Researcher: The target is an NAD(P)-dependent oxidoreductase from Actinomycetes.

Target sequence: MANGLAKAGVSRLVWVGLASLVATEDGTPLMDTPGYPQEYRGFFLAHAAAVEVFANSELDWVSIAPAGDFEHENPERTGTYRVVPASADSRISYADLALALIDEIDEPRHHQALLGIAPE

Starting nanobody, numbered sequentially along the chain: QVQLVESGGGLVQAGGSLRLSCAASERTSSIKVMGWFRQAPGKEREFVAAIGIIVGVADYADSVKGRFTISRDNNKNTISLQMNSLKPEDTAVYYCAAGSNPLDYRLSREYDHWGQGTQVTVSS

In silico complex, binder last:
Amino acid sequence: MANGLAKAGVSRLVWVGLASLVATEDGTPLMDTPGYPQEYRGFFLAHAAAVEVFANSELDWVSIAPAGDFEHENPERTGTYRVVPASADSRISYADLALALIDEIDEPRHHQALLGIAPE
Amino acid sequence: QVQLVESGGGLVQAGGSLRLSCAASERTSSIKVMGWFRQAPGKEREFVAAIGIIVGVADYADSVKGRFTISRDNNKNTISLQMNSLKPEDTAVYYCAAGSNPLDYRLSREYDHWGQGTQVTVSS
């Protein structure tokens, strides 16, 4: 994947990632914290392996994920966000996460990192 | 060539603790996962624990889950294995391993570099 993108002239890769992979305040991935649901751990591990493949590549990559989860019930766009460590109780709307995604496409500020996104 | 150097092995009584460390001789972009395998006399080498270098997600063999904790220090290319509540069946030579293919942490074939091993002996 990374080699094919570089051959096509792509230099910046931004994607929506999984909160489960984002580090909490102490540096532990959210999926490894006590009480985090383990039902989909195999899926999370596969995504972690994919990130490890293009780590330290020539690509300027960034993952944009909720710090905890998406807000599923009547989510409204607030127009704001912050980059924070992962927290299982954090919630963000799809629209507000999209702001972080667009900002990193238009004006890259983070590089080769897995970001957690929360409301301001 | 990447060289892996283990330390921290020794003799400990059942119920005790040991902390193993493994340092890679150099940080390279090809190392994606590091982990620990062990081999008791007359047995095949078995997976113990591994951790992804960038993401930091850990995986453990069922036999050690809850007792052992793997951690990493990205600045020094060093991983550690904290082994608590040790049992005589944990007695083995413990090998540090590093690999470039993180698709399955548990398969020894996925690891390109191996340490010489450090003996852990747990007495009853």
């Amino acid at each position: 994947m990374a080699n094919g993108l570089a051959k096509a002239g792509v230099s910046r890769l931004v994607w929506v990632g999984l909160a489960s992979l984002v580090a909490t305040e102490d540096g532990t991935p959210l999926m490894d914290t006590p009480g985090y649901p383990q039902e989909y751990r195999g899926f999370f591990l596969a995504h972690a392996a994919a990130v490890e493949v293009f780590a330290n590549s020539e690509l300027d990559w960034v993952s944009i994920a909720p710090a905890g989860d998406f807000e599923h019930e009547n989510p409204e766009r607030t127009g704001t966000y912050r980059v924070v460590p992962a927290s299982a109780d954090s919630r963000i709307s799809y629209a507000d996460l999209a702001l972080a995604l667009i900002d990193e496409i238009d004006e890259p500020r983070h590089h080769q990192a897995l970001l957690g996104i929360a409301p301001e | 060539q990447v060289q892996l150097v283990e330390s921290g092995g020794g003799l400990v009584q059942a119920g005790g603790s040991l902390r193993l460390s493994c340092a890679a001789s150099e940080r390279t972009s090809s190392i994606k996962v590091m982990g620990w395998f062990r081999q008791a006399p007359g047995k095949e080498r078995e997976f113990v624990a591994a951790i992804g270098i960038i993401v930091g997600v850990a995986d453990y063999a069922d036999s050690v889950k809850g007792r052992f904790t793997i951690s990493r220090d990205n600045n020094k290319n060093t991983i550690s294995l904290q082994m608590n509540s040790l049992k005589p069946e944990d007695t083995a030579v413990y090998y540090c391993a590093a690999g470039s293919n993180p698709l399955d942490y548990r398969l020894s074939r996925e690891y390109d570099h191996w340490g010489q091993g450090t003996q852990v002996t747990v007495s009853s």

Modeller: All structures and binding outcomes here are computed, not measured.

Researcher: The first trial is Ser29Gly/Gly52Ser/Ile54Ala, in the binder's CDR1 and CDR2 loops. How does it fare?

Modeller: It ranks far worse than the start, with no reliable pose. Originally, Ser29 lies against target Asn56, Gly52 grazes target Glu52, and Ile54 packs against target Glu52, Ala55, Asn56 and Trp61. Shrinking that isoleucine plausibly costs packing, but the three mutations cannot be separated. The start remains the running best.

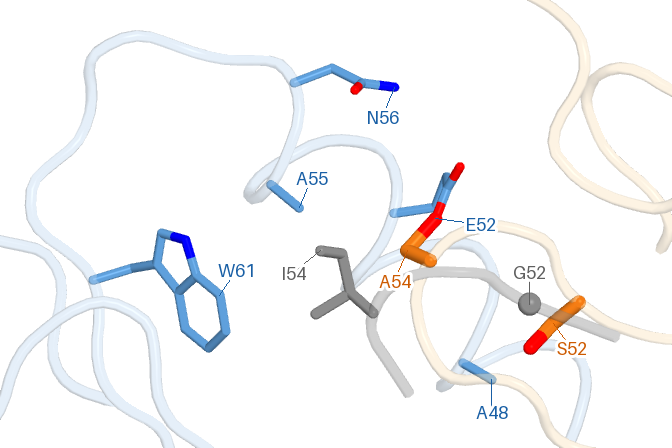
Ile54Ala and Gly52Ser near target Glu52, Ala55 and Trp61, with old side chains gray, new ones orange and target residues blue. Here and below, any dashes link polar atoms that lie close in one sampled model; some don't hold up in repeat predictions, and the text doesn't count them.

Researcher: What about Ala58Phe, in CDR2?

Modeller: Predicted affinity falls sharply, and the binder cannot be placed with confidence. Ala58 hydrogen-bonds through its backbone to target Asp32 and Arg41. A bulky ring may prevent that close approach, so alanine stays.

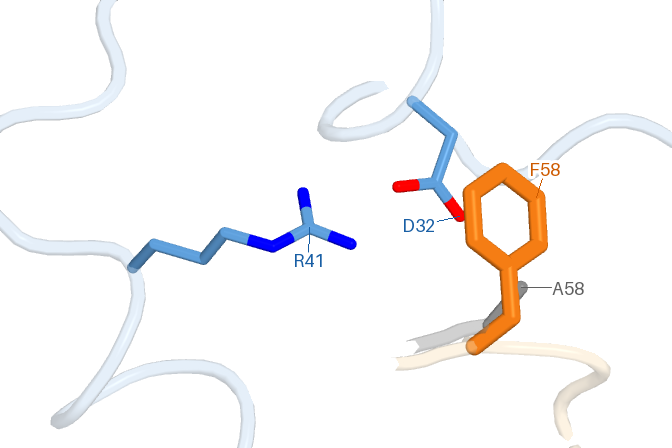
Ala58Phe beside target Asp32 and Arg41.

Researcher: And Gly52Arg, next to the target's Glu52?

Modeller: It ranks about the same and is not kept. Arginine rests against that glutamate, which glycine only brushed, but forms no salt bridge. Binder Leu103 gains contact with target Ala49, while binder Val55 and Val57 lose packing on target Glu52 and Ala48, respectively. The changes may cancel.

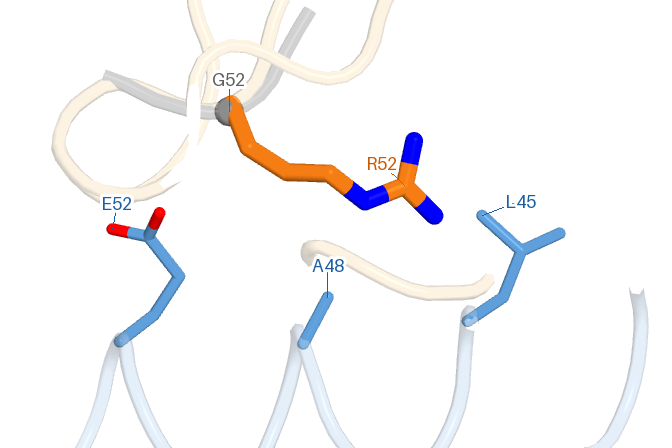
Gly52Arg with target Leu45, Ala48 and Glu52.

Researcher: What does Gly56Thr do in the same loop?

Modeller: Predicted affinity rises, making this the running best. Glycine skims target Pro29, Asp32 and Glu52, and threonine just as lightly skims Gly27, Pro29 and Asp32. Leu103, Val55 and Val57 shift their contacts as in the previous trial, and binder Lys32 gains a hydrogen bond to the backbone of target Glu52. The benefit may be indirect, perhaps from restraining a flexible loop.

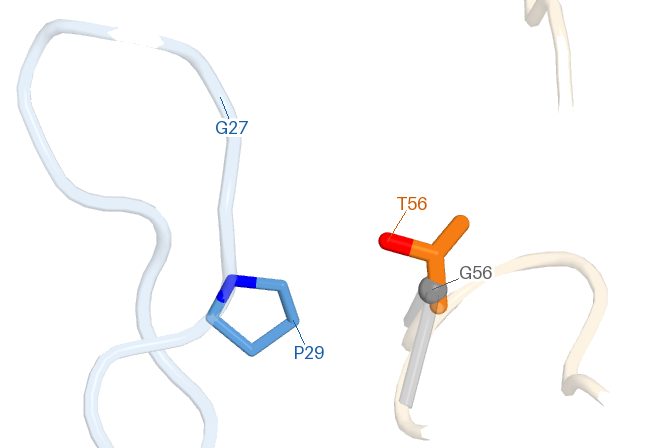
Gly56Thr near target Gly27 and Pro29.

Researcher: With Thr56 in place, how does Val57Ala compare?

Modeller: Predicted affinity is essentially unchanged, and valine stays. It covers target Pro29, Met31 and Leu45, whereas alanine reaches only Met31. The extra nonpolar contacts apparently add little.

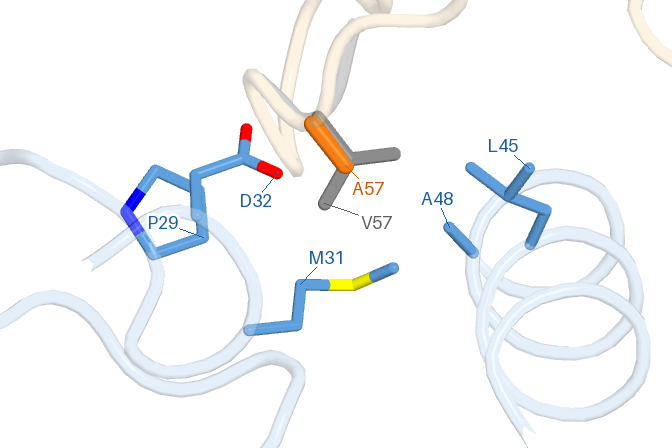
Val57Ala with target Pro29, Met31, Leu45 and Ala48.

Researcher: Next is Ile53Lys/Thr56Glu/Asp59Tyr, all in CDR2.

Modeller: That ranks far worse and is dropped. Lys53 keeps the backbone hydrogen bond to target Glu52, Glu56 packs on target Pro29, and Tyr59 meets target Leu45 as aspartate did. Despite some new packing elsewhere, binder Lys32 loses its hydrogen bond and binder Pro102 leaves target Ala49 and Glu52. The binder seems to sit differently, though no single mutation can be blamed.

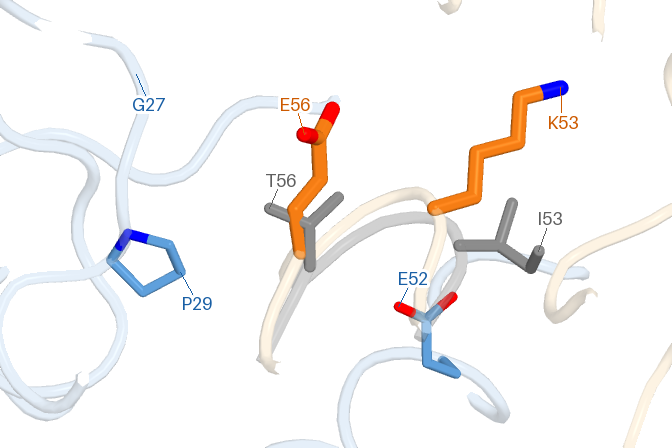
Thr56Glu and Ile53Lys with target Gly27, Pro29 and Glu52.

Researcher: What happens with Thr56Arg alone?

Modeller: It ranks level with the running best, so threonine remains. Arginine replaces light touches with packing against target Pro29. This position seems to have room for a long side chain without rewarding it.

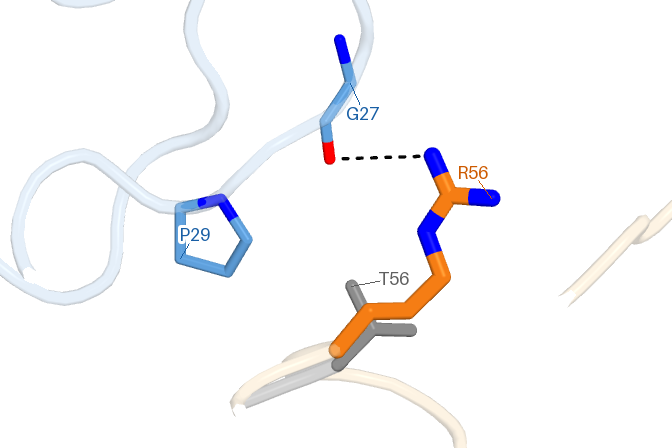
Thr56Arg near target Gly27 and Pro29.

Researcher: How about Ile53Leu/Ile54Leu/Thr56Leu?

Modeller: Predicted affinity decreases steeply, and no trustworthy pose emerges. Both isoleucines hydrogen-bond through their backbones to target Glu52, and Ile54 also fits against target Ala55 and Trp61. All three original residues branch close to the backbone, unlike leucine, so loop shape may suffer. Their separate effects are unknown, and none of the mutations is kept.

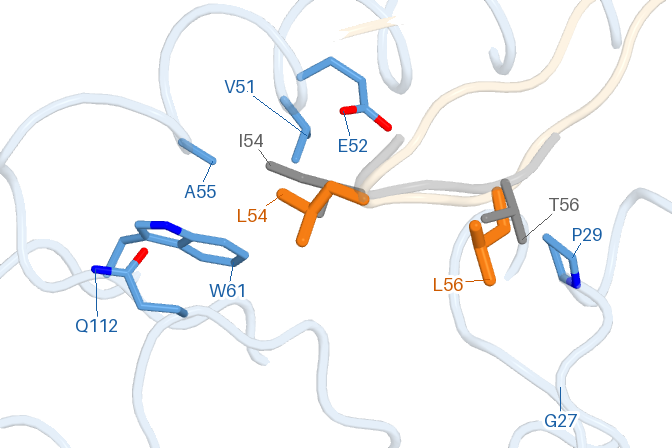
Ile54Leu and Thr56Leu with target Pro29, Glu52, Ala55 and Trp61.

Researcher: Back at binder position 52, what does Gly52Phe give?

Modeller: It ranks better and becomes the running best. Where glycine hardly reached target Glu52, the ring packs against Ala48, Ala49 and Glu52. Alanines leave a low, nonpolar patch on the target helix, which probably suits a flat ring better than arginine's flexible, charged chain.

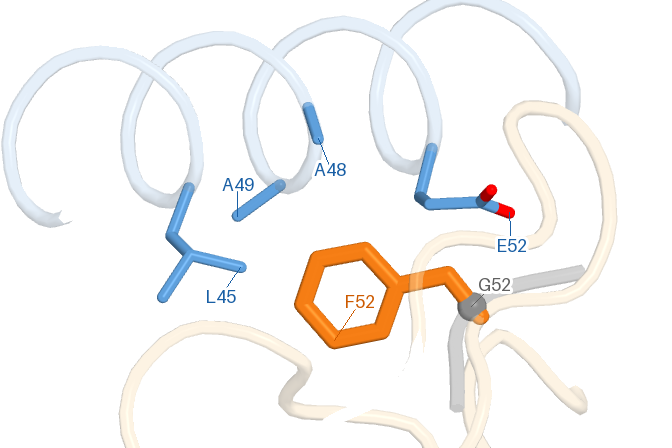
Gly52Phe with target Leu45, Ala48, Ala49 and Glu52.

Researcher: And Val55Thr, further along CDR2?

Modeller: Predicted affinity increases, and Thr55 joins the running best. Valine packs on target Leu21, Ala48 and Val51, with a backbone hydrogen bond to Glu52. Threonine trades Leu21 for Leu114, keeps the rest and adds a side-chain hydrogen bond to Glu52. A hydroxyl on a valine-like shape likely suits this partly polar spot. Binder Asp59 also gains a salt bridge to target Arg41, and binder Val57 swaps target Leu45 for Ala48.

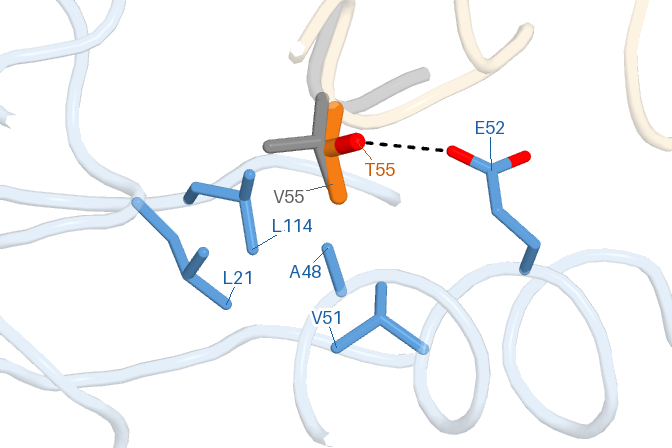
Val55Thr with target Leu21, Ala48, Val51, Glu52 and Leu114.

Researcher: Over in CDR1, what comes of Ser29Phe?

Modeller: The ranking hardly moves, so serine stays. It only grazes target Asn56, while phenylalanine lies across Asn56, Ser57 and Glu58. That polar loop may offer a hydrophobic ring little reward.

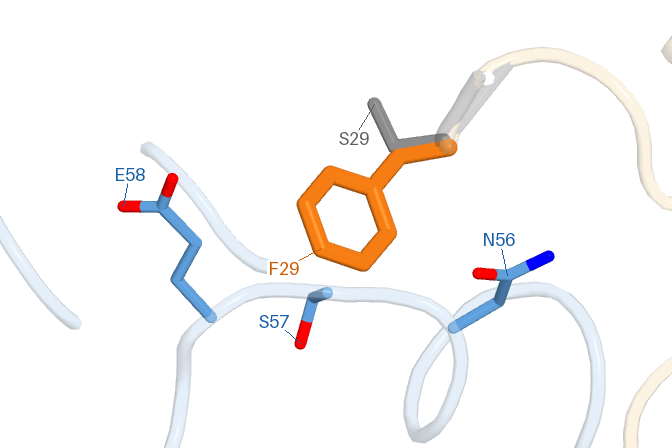
Ser29Phe beside target Asn56, Ser57 and Glu58.

Researcher: What is the effect of Ala58Asn?

Modeller: It ranks worse and is not carried forward. The backbone hydrogen bonds to target Asp32 and Arg41 both survive, so the contacts don't explain the decline. Together with the phenylalanine result, it suggests a preference for a small side chain.

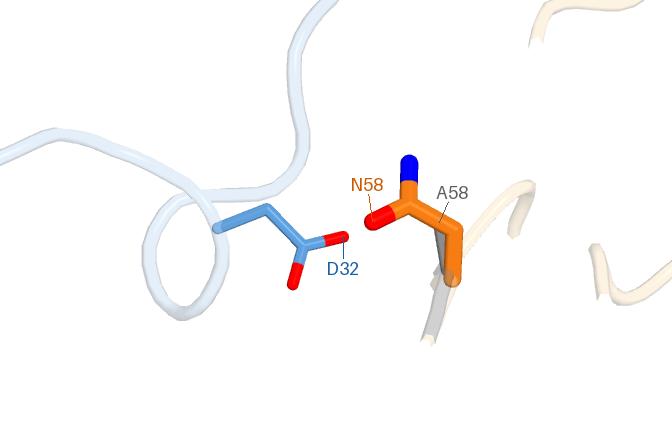
Ala58Asn beside target Asp32.

Researcher: And Val57Met, next door?

Modeller: Predicted affinity falls a long way, so valine is retained. Methionine keeps valine's contacts with target Pro29, Met31 and Ala48 and adds Leu21, Phe44 and Leu45, but binder Ala58 loses its backbone hydrogen bond to target Asp32. Since alanine is tolerated at 57, the longer chain may be wedging the neighbouring backbone away.

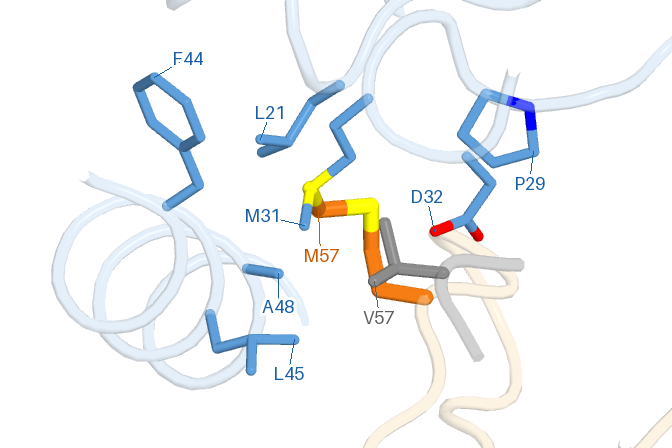
Val57Met among target Leu21, Pro29, Met31, Asp32, Phe44 and Leu45.

Researcher: How does Ser29Phe/Lys32Asn/Leu103Phe fare, spanning CDR1 and CDR3?

Modeller: It ranks better, and all three enter the running best. Phe29 covers target Asn56, Ser57 and Glu58, and its backbone now hydrogen-bonds to Asn56. Asn32 keeps lysine's packing on target Glu52 and turns its Asn56 contact into a hydrogen bond. Binder Arg27 and the backbone of binder Ile31 also bond to Asn56. Phe103 extends leucine's contact with target Ala49 to Ala50. The polar network and wider helix coverage could both help. Ser29Phe alone made no difference, and the other two are not tested singly.

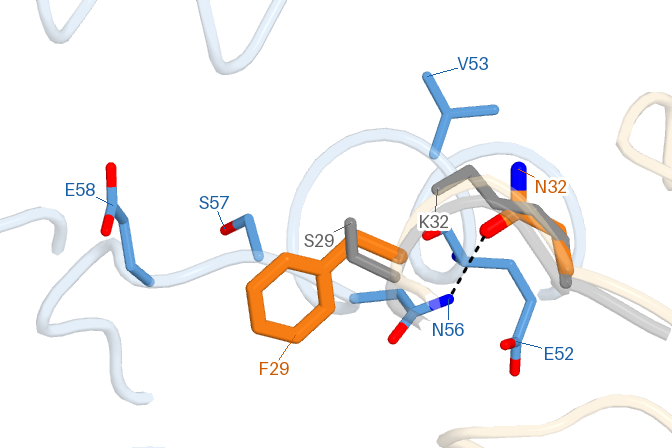
Lys32Asn and Ser29Phe with target Glu52, Asn56, Ser57 and Glu58.

Researcher: What does Phe29Trp do from there?

Modeller: Predicted affinity holds steady, and phenylalanine stays. Tryptophan touches only target Glu58, giving up Ser57 and both the packing and backbone bond with Asn56. Those contacts therefore seem dispensable.

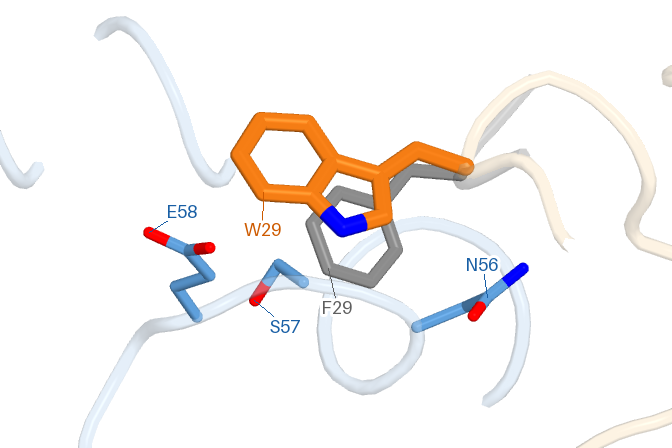
Phe29Trp near target Asn56, Ser57 and Glu58.

Researcher: And Phe52Pro, in CDR2?

Modeller: It ranks far worse, with no dependable pose, and is discarded. The ring that covered target Ala48, Ala49 and Glu52 is gone, but glycine managed without it. More likely, proline's constrained backbone distorts the loop.

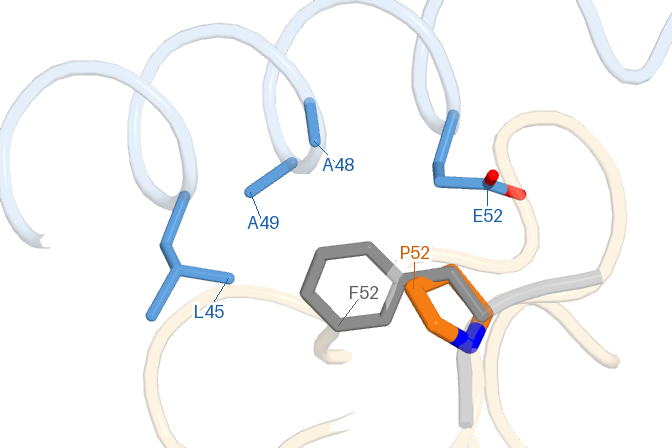
Phe52Pro with target Leu45, Ala48, Ala49 and Glu52.

Researcher: Which design is best overall?

Modeller: The one carrying Ser29Phe/Lys32Asn/Gly52Phe/Val55Thr/Gly56Thr/Leu103Phe. It ranks far better than the start, with a confidently predicted interface.

Its sequence is: QVQLVESGGGLVQAGGSLRLSCAASERTFSINVMGWFRQAPGKEREFVAAIFIITTVADYADSVKGRFTISRDNNKNTISLQMNSLKPEDTAVYYCAAGSNPFDYRLSREYDHWGQGTQVTVSS

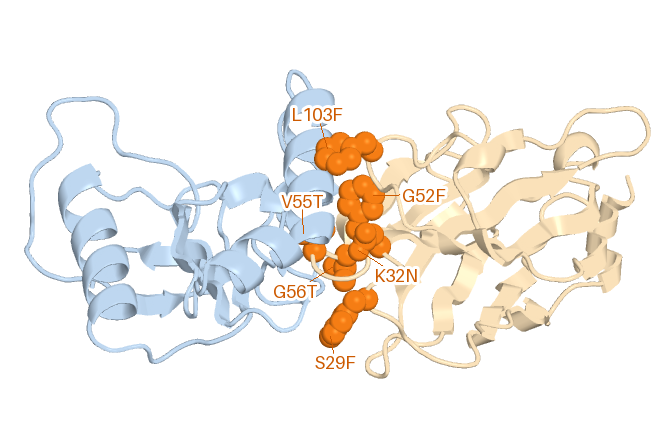
The whole final complex, with the target pale blue, the binder pale orange and side chains that differ from the start as orange spheres.

Researcher: What does this target want from a binder?

Modeller: The predictions favor nonpolar cover over the target helix around Ala48 to Val53, with hydrogen bonds alongside. Binder Phe52 supplies a ring against the alanines, joined by Pro102 and Phe103, while Ile54 reaches target Trp61. Target Glu52 takes backbone hydrogen bonds from binder positions 53 to 55 and another from Thr55's hydroxyl. Target Asn56 bonds with CDR1, including Asn32, and target Asp32 and Arg41 hold binder Ala58's backbone, with Asp59 pairing with Arg41.

They also favor threonine over glycine at binder position 56, though arginine does as well, along with valine or alanine at 57 and alanine at 58. Position 29 is permissive. They disfavor proline at 52, methionine at 57, larger residues at 58 and the combined changes tried around Ile53 and Ile54. Extra contacts appear to help only when CDR2 can keep its backbone bonds to the target.